An aspartate, the second of two in a row, sits beneath the binder's CDR3 loop, on a target surface that mixes charged and greasy side chains. The target is a DUF7668 domain-containing protein from Rhodospirillales, possibly just one domain of it, and the binder is a nanobody. Every structure and outcome here comes from a prediction model, with no binding measured.

Target sequence: MAKATRFSLSDGERQAIADLVGVLARGAFEDLVRDGRAGRLSAAELKRVIAQYGRRLTELPGSAFDLADCYRLEDKPEKLAIDLPLWTVEDGRSDLTLSLTLQRMGSEIALRIDDLHVL

Starting nanobody: QVQLVESGGGLVQAGGSLRLSCAASESISSFNTMGWFRQAPGPEREFVATIRLEFGRIYYRNSVKGRFTISRDNAKNTVYLQMNNMKPEDTAVYYCAAARGSAISLPDLYDYWGQGTQVTVSS

Here is the predicted structure of the unmutated complex.
Amino acid sequence: MAKATRFSLSDGERQAIADLVGVLARGAFEDLVRDGRAGRLSAAELKRVIAQYGRRLTELPGSAFDLADCYRLEDKPEKLAIDLPLWTVEDGRSDLTLSLTLQRMGSEIALRIDDLHVL
Amino acid sequence: QVQLVESGGGLVQAGGSLRLSCAASESISSFNTMGWFRQAPGPEREFVATIRLEFGRIYYRNSVKGRFTISRDNAKNTVYLQMNNMKPEDTAVYYCAAARGSAISLPDLYDYWGQGTQVTVSS
Repeated sequence: MAKATRFSLSDGERQAIADLVGVLARGAFEDLVRDGRAGRLSAAELKRVIAQYGRRLTELPGSAFDLADCYRLEDKPEKLAIDLPLWTVEDGRSDLTLSLTLQRMGSEIALRIDDLHVL
Repeated sequence: QVQLVESGGGLVQAGGSLRLSCAASESISSFNTMGWFRQAPGPEREFVATIRLEFGRIYYRNSVKGRFTISRDNAKNTVYLQMNNMKPEDTAVYYCAAARGSAISLPDLYDYWGQGTQVTVSS
């Protein structure tokens, strides 16, 4: 069973995640679909989940990554699953959680959304 | 033609336990995710628990966390839901679901569904 590992993300990986969250916060969902970072979610699904949550997303503060849970495969350490709470204007830290898959490919990173949820 | 078959549903008194099984017609290692959803009277299927098979990462609905446990047996192509300390609000039809791509809580991302098994918790 994979275990959560905080602080395992590189500065570049943190920046890539922060950039993705910035796109979400600006409501530019079609950009995420176009570049593949939306994964299997459509722009309409991302919009609907955020609208139903009823709060305005903000960019991540630098400390947000202290709350990230990272999981890796024992036999494929270059793949990570990441669960990260999002921030909102109204509440600051929220229980709206972004689930991501990150693939390390040498010096490059592939990042995609798996889900956006309140469990 | 993937088939998922649930079993183990029934009537249980509050505080009791049930174990659901979901047998897949093919190797469960071919799926990214398998899990359980439930539907009480109403139109929506509610997320209960999923396992991302590649990562072994497990997710639970908050209201069942600590009471329910999802597990798998790859040799039997089966996923289980152990439900302990059951409450009347757990009453629902429980559905097994599987996806070949990433999925967690969103039922629309699941490609295959079982027929459902009724679980009733009496007070």

Residues are numbered sequentially along each chain, not by an antibody scheme. Each mutant changes one binder residue in the best design so far and is compared with that design.

## Mutant 1: A103S

Ala103 in CDR3 only grazes the target's Arg40. What does adding a hydroxyl with A103S do?

The mutant comes out behind in the prediction. Serine brushes the target's Arg40, Asp114 and Asp115 without forming a hydrogen bond. An unpaired hydroxyl may be a cost, but the contacts give no clear explanation.

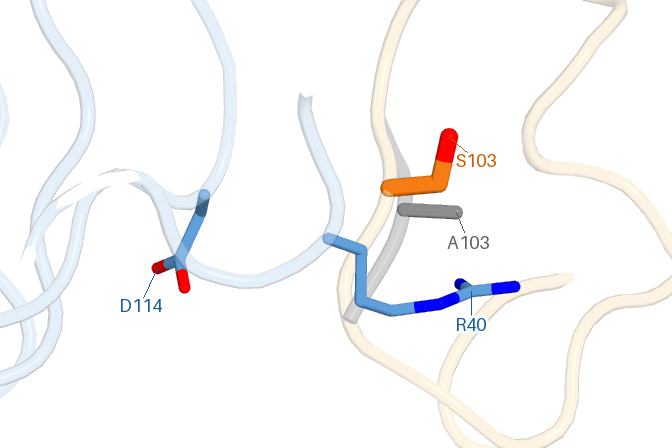
A103S near the target's Arg40 and Asp114, with the old side chain gray, the new one orange and target residues blue. Only one of the repeated predictions is pictured each time, with dashes for its possible hydrogen bonds; only those that persist from model to model count as bonds in the text.

## Mutant 2: Y59H

Tyr59 in CDR2 hydrogen-bonds to the target's Asp83 and rests against it and Leu119. Can the smaller ring of Y59H do the same job?

Predicted affinity falls sharply. Histidine keeps the hydrogen bond and the Leu119 contact but loses the packing against Asp83, while the binder's Ser102 loses its hydrogen bond to Asp114. Tyrosine's size probably matters along with its hydroxyl.

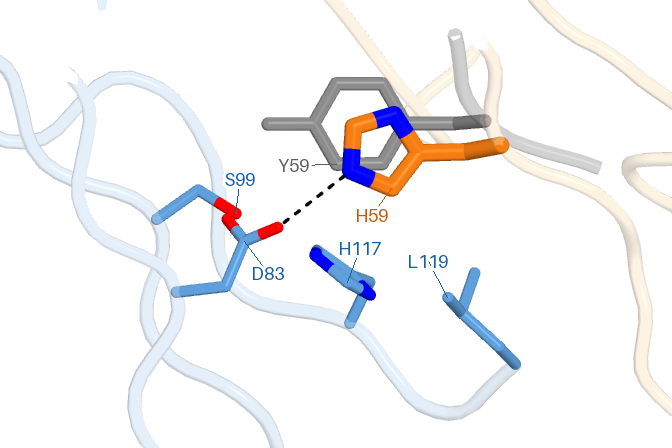
Y59H with the target's Asp83, His117 and Leu119.

## Mutant 3: S105V

Ser105 in CDR3 hydrogen-bonds to the target's Asp115 through both backbone and side chain. What happens when S105V makes that side chain nonpolar?

The mutation is favored by the calculation, and this becomes the best design so far. Valine keeps the backbone bond and lies against the target's His117. The binder's Ile104 gains a backbone bond to Asp115, Leu106 trades Leu41 for Val49, and Arg57 gains a salt bridge to Asp69. The new packing seems to be worth more than the hydroxyl.

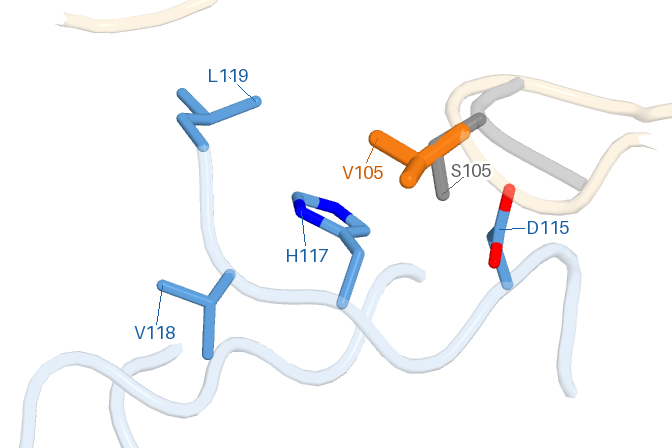
S105V with the target's Asp115 and His117.

## Mutant 4: L106T

Leu106 in CDR3 touches the target's Val49, on a helix, and Asp115, which its backbone also hydrogen-bonds. How does the smaller, polar threonine of L106T fare?

The change is predicted to be harmless, though no gain, so leucine stays. Threonine gives up the packing, keeps the backbone bond and adds a side-chain hydrogen bond to Asp115. The gain and loss may roughly cancel.

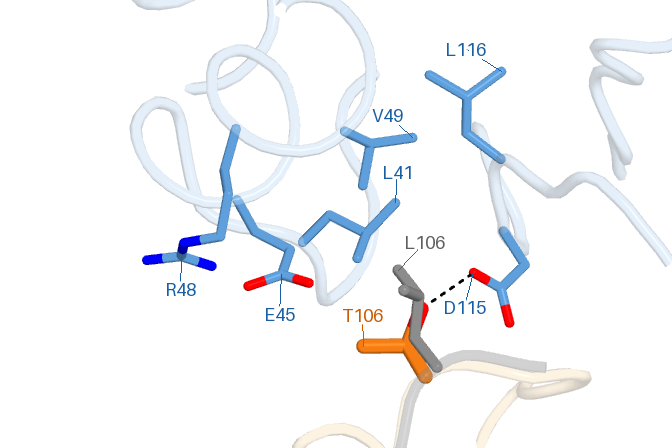
L106T with the target's Val49 and Asp115.

## Mutant 5: L109G

Leu109 in CDR3 nestles against the target's Arg40, Leu41 and Asp115, with a backbone hydrogen bond to Arg40. Does removing its side chain with L109G matter?

It is expected to hurt badly. Glycine makes only a glancing contact with Arg40, and even the backbone bond is gone. Leucine likely both covers this patch and holds its own backbone in place.

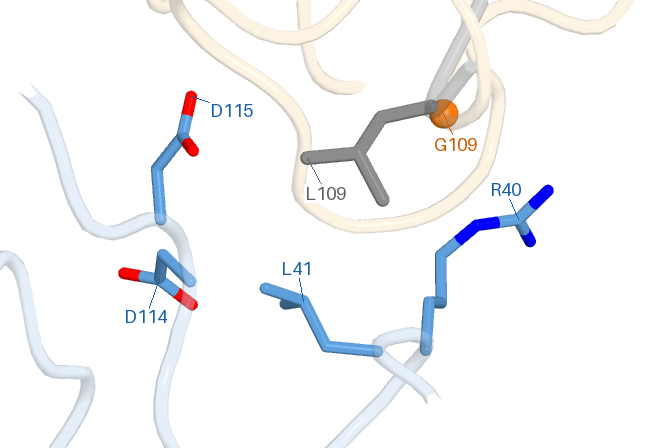
L109G with the target's Arg40, Leu41 and Asp115.

## Mutant 6: F55I

Phe55 in CDR2 lies across the target's Tyr71, Leu73 and Ala81. What if F55I replaces the ring with a branched hydrocarbon?

Predicted affinity hardly moves, and phenylalanine stays. Isoleucine reaches only Leu73, while the binder's Glu54 loses its salt bridge to Lys79 and touches Lys76. The contacts do not explain why this smaller footprint costs so little.

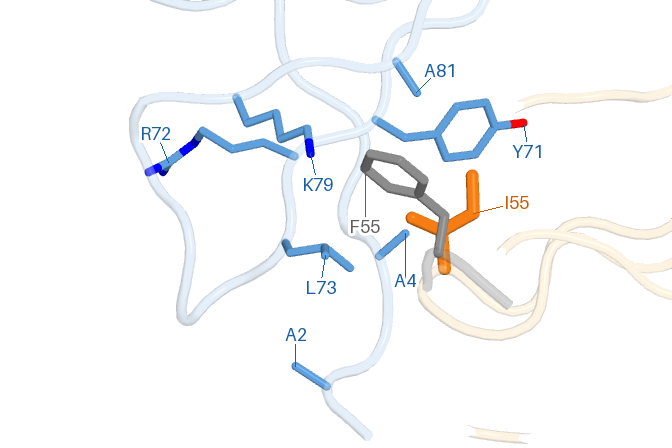
F55I with the target's Tyr71, Leu73 and Ala81.

## Mutant 7: I104E

Ile104 in CDR3 sits against the target's Asp115 and His117, its backbone hydrogen-bonded to Asp115. How does this spot take the negative charge of I104E?

The calculation strongly disfavors it. Glutamate keeps those contacts and adds hydrogen bonds to the target's Ser99 and His117, but it lands close to Asp83, Asp114 and Asp115. Repulsion from this acidic cluster probably outweighs the new bonds.

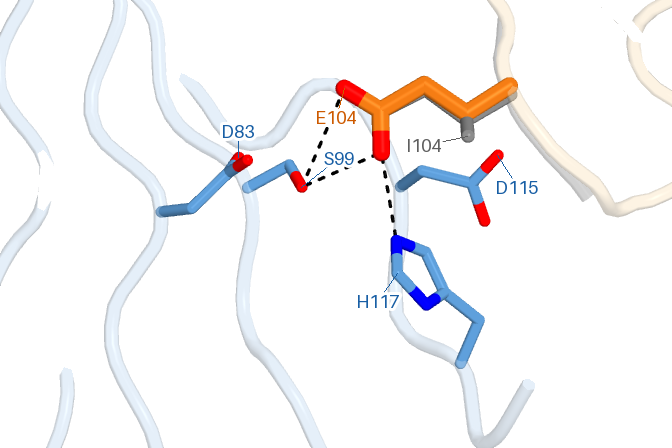
I104E with the target's Asp83, Ser99, Asp115 and His117.

## Mutant 8: I104L

I104L keeps the size and greasiness of the isoleucine that touches the target's Asp115 and His117. Does moving the branch point make a difference?

The mutant comes out far behind in the prediction. Leucine still holds Asp115 but meets Ser99 in place of His117. The binder's Tyr59, Leu106 and Leu109 also lose packing with Leu119, Val49 and Arg40, respectively. The position appears to select for shape as well as chemistry.

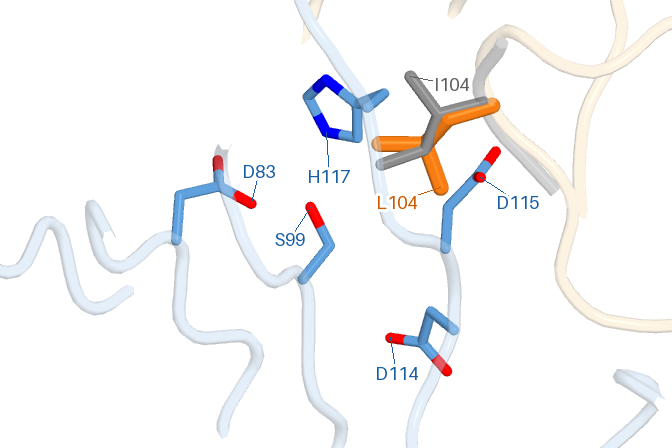
I104L with the target's Ser99, Asp115 and His117.

## Mutant 9: E54D

Glu54 in CDR2 touches the target's Leu73 and forms a salt bridge with Lys79. What comes of shortening it with E54D?

The prediction is essentially unchanged, so glutamate remains. Aspartate loses the salt bridge and merely skims Leu73. That ion pair probably contributes little, as is common when water can reach both charges.

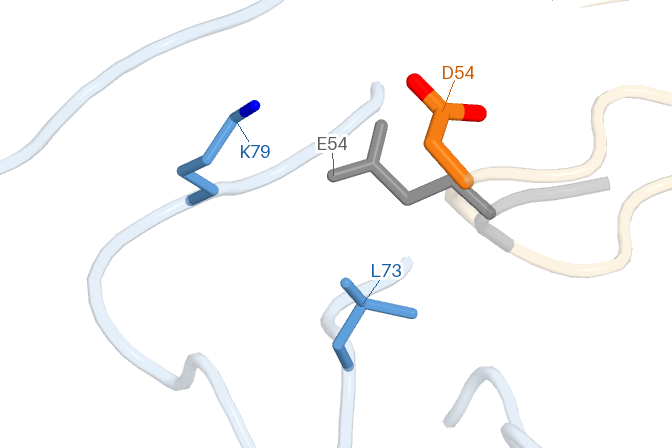
E54D with the target's Leu73 and Lys79.

## Mutant 10: F55Y

The binder's Phe55 still covers the target's Tyr71, Leu73 and Ala81. What does F55Y achieve by putting a hydroxyl on the ring?

Predicted affinity rises, making this the best design so far. Tyrosine keeps those contacts and extends to the target's Ala4 and Arg72. The binder's Arg52 gains a hydrogen bond to Tyr71, while Glu54 parts from Lys79. No hydrogen bond appears for the new hydroxyl, so broader coverage is the likelier benefit.

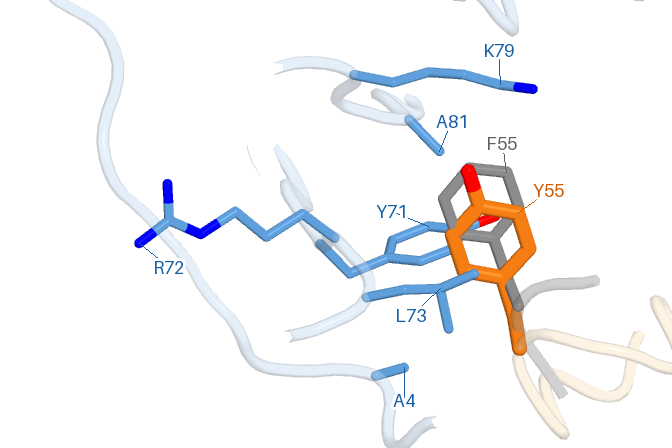
F55Y with the target's Ala4, Tyr71, Arg72, Leu73 and Ala81.

## Mutant 11: Y59L

The binder's Tyr59 now hydrogen-bonds to the target's Tyr71 as well as Asp83, and leans on Asp83 and Leu119. Can the purely nonpolar Y59L stand in?

The mutation is predicted to be very harmful. Leucine retains only the Leu119 contact, and the binder's Arg52 shifts its salt bridge from Asp114 to Asp83. Taken with the histidine mutant, this suggests the position needs both a large ring and a polar tip.

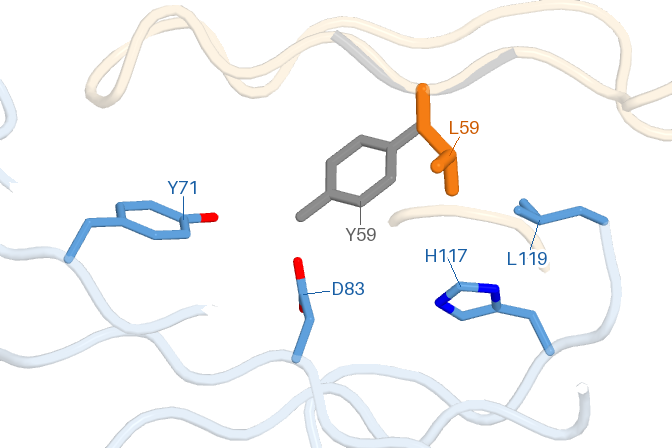
Y59L with the target's Tyr71, Asp83 and Leu119.

## Mutant 12: L109Y

The binder's Leu109 fits against the target's Arg40, Leu41 and Asp115. What does the larger ring of L109Y do there?

This mutant lands far behind in the prediction. The model cannot place the binder reliably, so there are no new contacts to trust. Tyrosine may be too bulky for the space, but that is a guess.

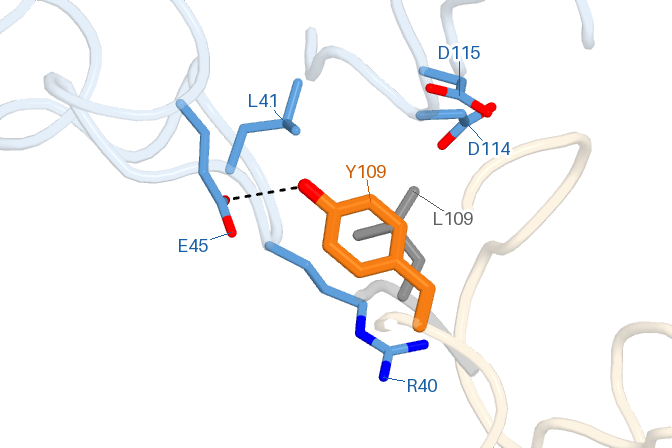
L109Y with the target's Arg40, Leu41 and Asp115.

## Mutant 13: I104G

The binder's Ile104 touches the target's Asp115 and His117 and bonds to Asp115 through its backbone. Is the backbone enough once I104G strips off the side chain?

Predicted affinity falls steeply, and the binder settles in a different pose. Glycine loses the Asp115 bond and only brushes the target's His117, Val118 and Leu119. Isoleucine's stiff, branched shape plausibly seats the loop in a way that none of its three replacements matches.

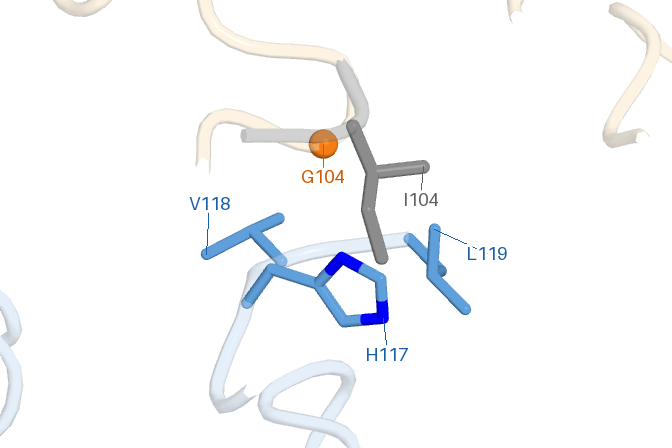
I104G with the target's His117, Val118 and Leu119, the old binder overlaid on the new pose.

## Mutant 14: V105T

The binder's Val105 rests on the target's His117, with a backbone bond to Asp115. V105T keeps the shape and restores a hydroxyl, so how does it compare?

It is disfavored by the calculation. Threonine keeps both contacts and adds a hydrogen bond to Asp115, yet the binder's Arg52 and Tyr59 lose their bonds to Tyr71, and Leu106 moves from Val49 to Leu41. Serine also makes that extra bond and trails valine, so a nonpolar side chain seems to seat the binder better.

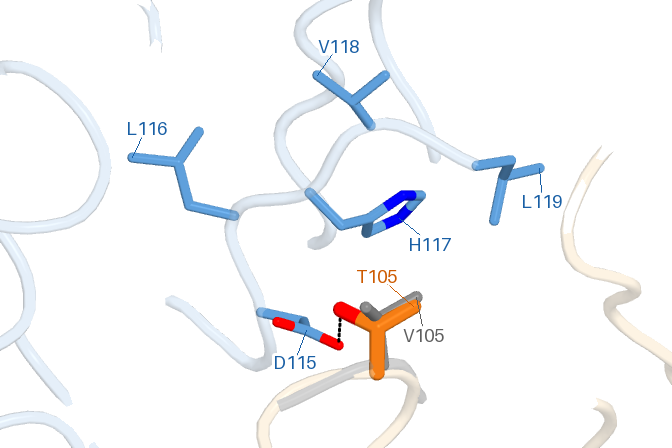
V105T with the target's Asp115 and His117.

## Mutant 15: Y55G

The binder's Tyr55 spans the target's Ala4, Tyr71, Arg72, Leu73 and Ala81. How much changes when Y55G removes the side chain?

The loss in predicted affinity is large. Glycine makes only faint contact with the target's Ala2 and Lys3. Leaving the patch around Leu73 uncovered is the likely cost, perhaps along with a floppier loop.

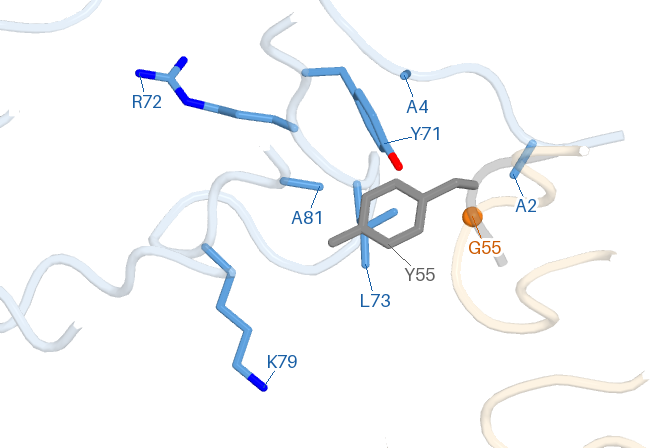
Y55G with the target's Ala2, Tyr71, Leu73 and Ala81.

## Mutant 16: G101E

Gly101 in CDR3 lies just within reach of the target's Arg40. What follows when G101E puts an opposite charge beside that arginine?

The mutant comes out level in the prediction, and glycine is kept. Glutamate touches Arg40 without forming a salt bridge. Meanwhile the binder's Ser102 loses its bonds to Arg40 and Asp114, and Arg52 its salt bridge to Asp114. The contacts leave it unclear why these losses have so little effect.

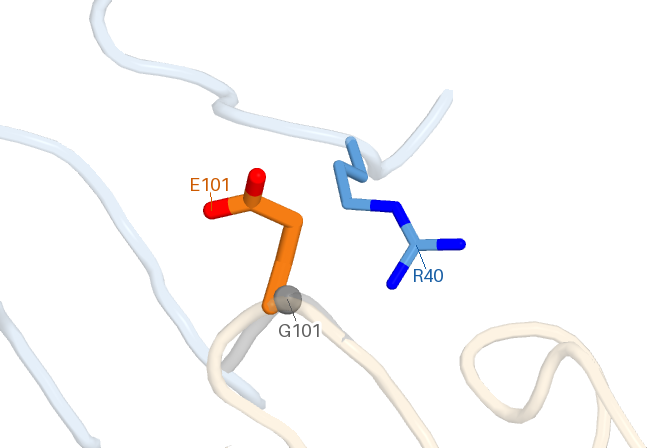
G101E with the target's Arg40.

## Mutant 17: L106R

The binder's Leu106 touches the target's Val49 and Asp115, with Glu45 nearby. How does the positive charge of L106R fit in?

It is expected to hurt considerably. Arginine keeps leucine's contacts and reaches Glu45, but it forms no salt bridge and comes close to the target's Arg48. In CDR2, the binder's Arg52 and Tyr59 lose their bonds to Tyr71, and Arg57 its bridge to Asp69. Since threonine is tolerated, charge and length are likelier culprits than polarity.

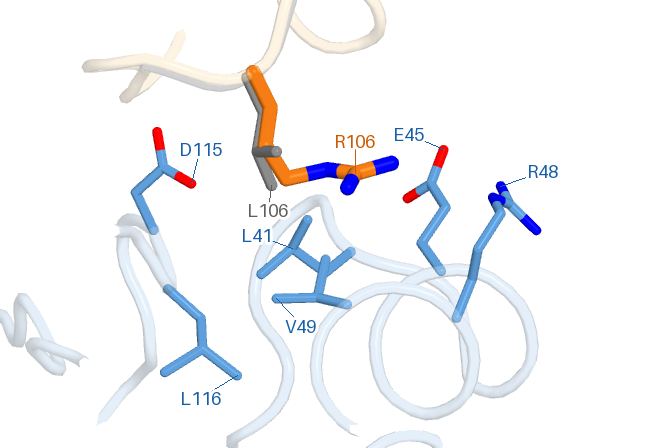
L106R with the target's Glu45, Arg48, Val49 and Asp115.

## Mutant 18: Y55D

The binder's Tyr55 covers the target's Ala4, Tyr71, Arg72, Leu73 and Ala81, close to Lys79. What does the short acid of Y55D make of this site?

The mutation is predicted to be harmful. Aspartate touches only Leu73. The binder's Glu54 regains its bridge to Lys79, but Arg52 and Tyr59 lose their bonds to Tyr71. A small charged group probably cannot replace the ring's coverage.

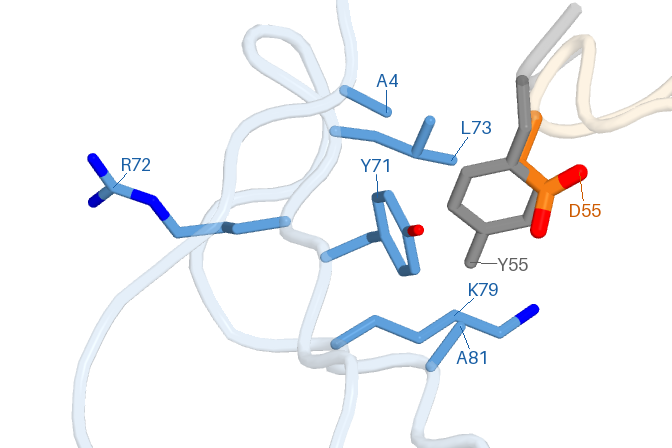
Y55D with the target's Tyr71, Leu73 and Lys79.

## The resulting design

The best design overall carries S105V and F55Y. It comes out far ahead of the starting nanobody in the prediction, and its modelled interface is confident.

Final nanobody: QVQLVESGGGLVQAGGSLRLSCAASESISSFNTMGWFRQAPGPEREFVATIRLEYGRIYYRNSVKGRFTISRDNAKNTVYLQMNNMKPEDTAVYYCAAARGSAIVLPDLYDYWGQGTQVTVSS

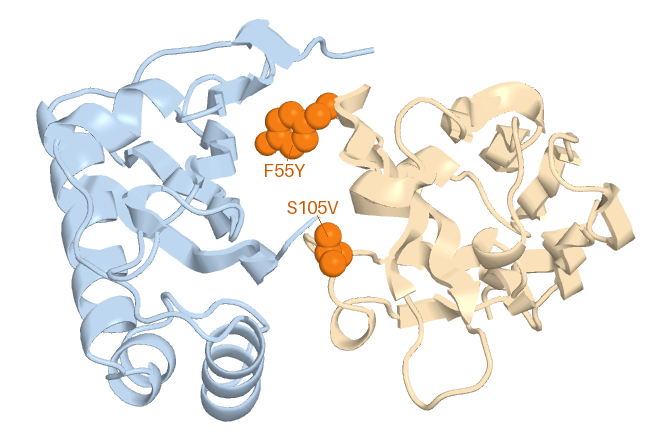
The final complex, with the target pale blue, the binder pale orange and the side chains changed by S105V and F55Y as orange spheres.

## What the target wants

In CDR3, the predictions favor backbone hydrogen bonds from positions 104 to 106 to the target's Asp115, supported by well-fitted nonpolar side chains. They prefer isoleucine at 104 and valine at 105, both against the target's His117, and leucine at 109, against Arg40 and Leu41. Position 106 accepts leucine or threonine.

In CDR2, they favor tyrosine at 55, covering the target's strand surface around Leu73, and tyrosine at 59, bonding to Tyr71 and Asp83 while resting on Leu119. The binder's Arg52, Arg57 and Asp111 form modelled salt bridges, though no mutant tests them directly. Positions 54 and 101 tolerate the changes tried.

The predictions argue against an acid at 104 or 55, arginine at 106, a hydroxyl at 103 or 105, and smaller side chains at 59. They also disfavor glycine at 55, 104 or 109, and even leucine at 104 or tyrosine at 109. On this target, they tend to reward a close-fitting shape more than an extra hydrogen bond.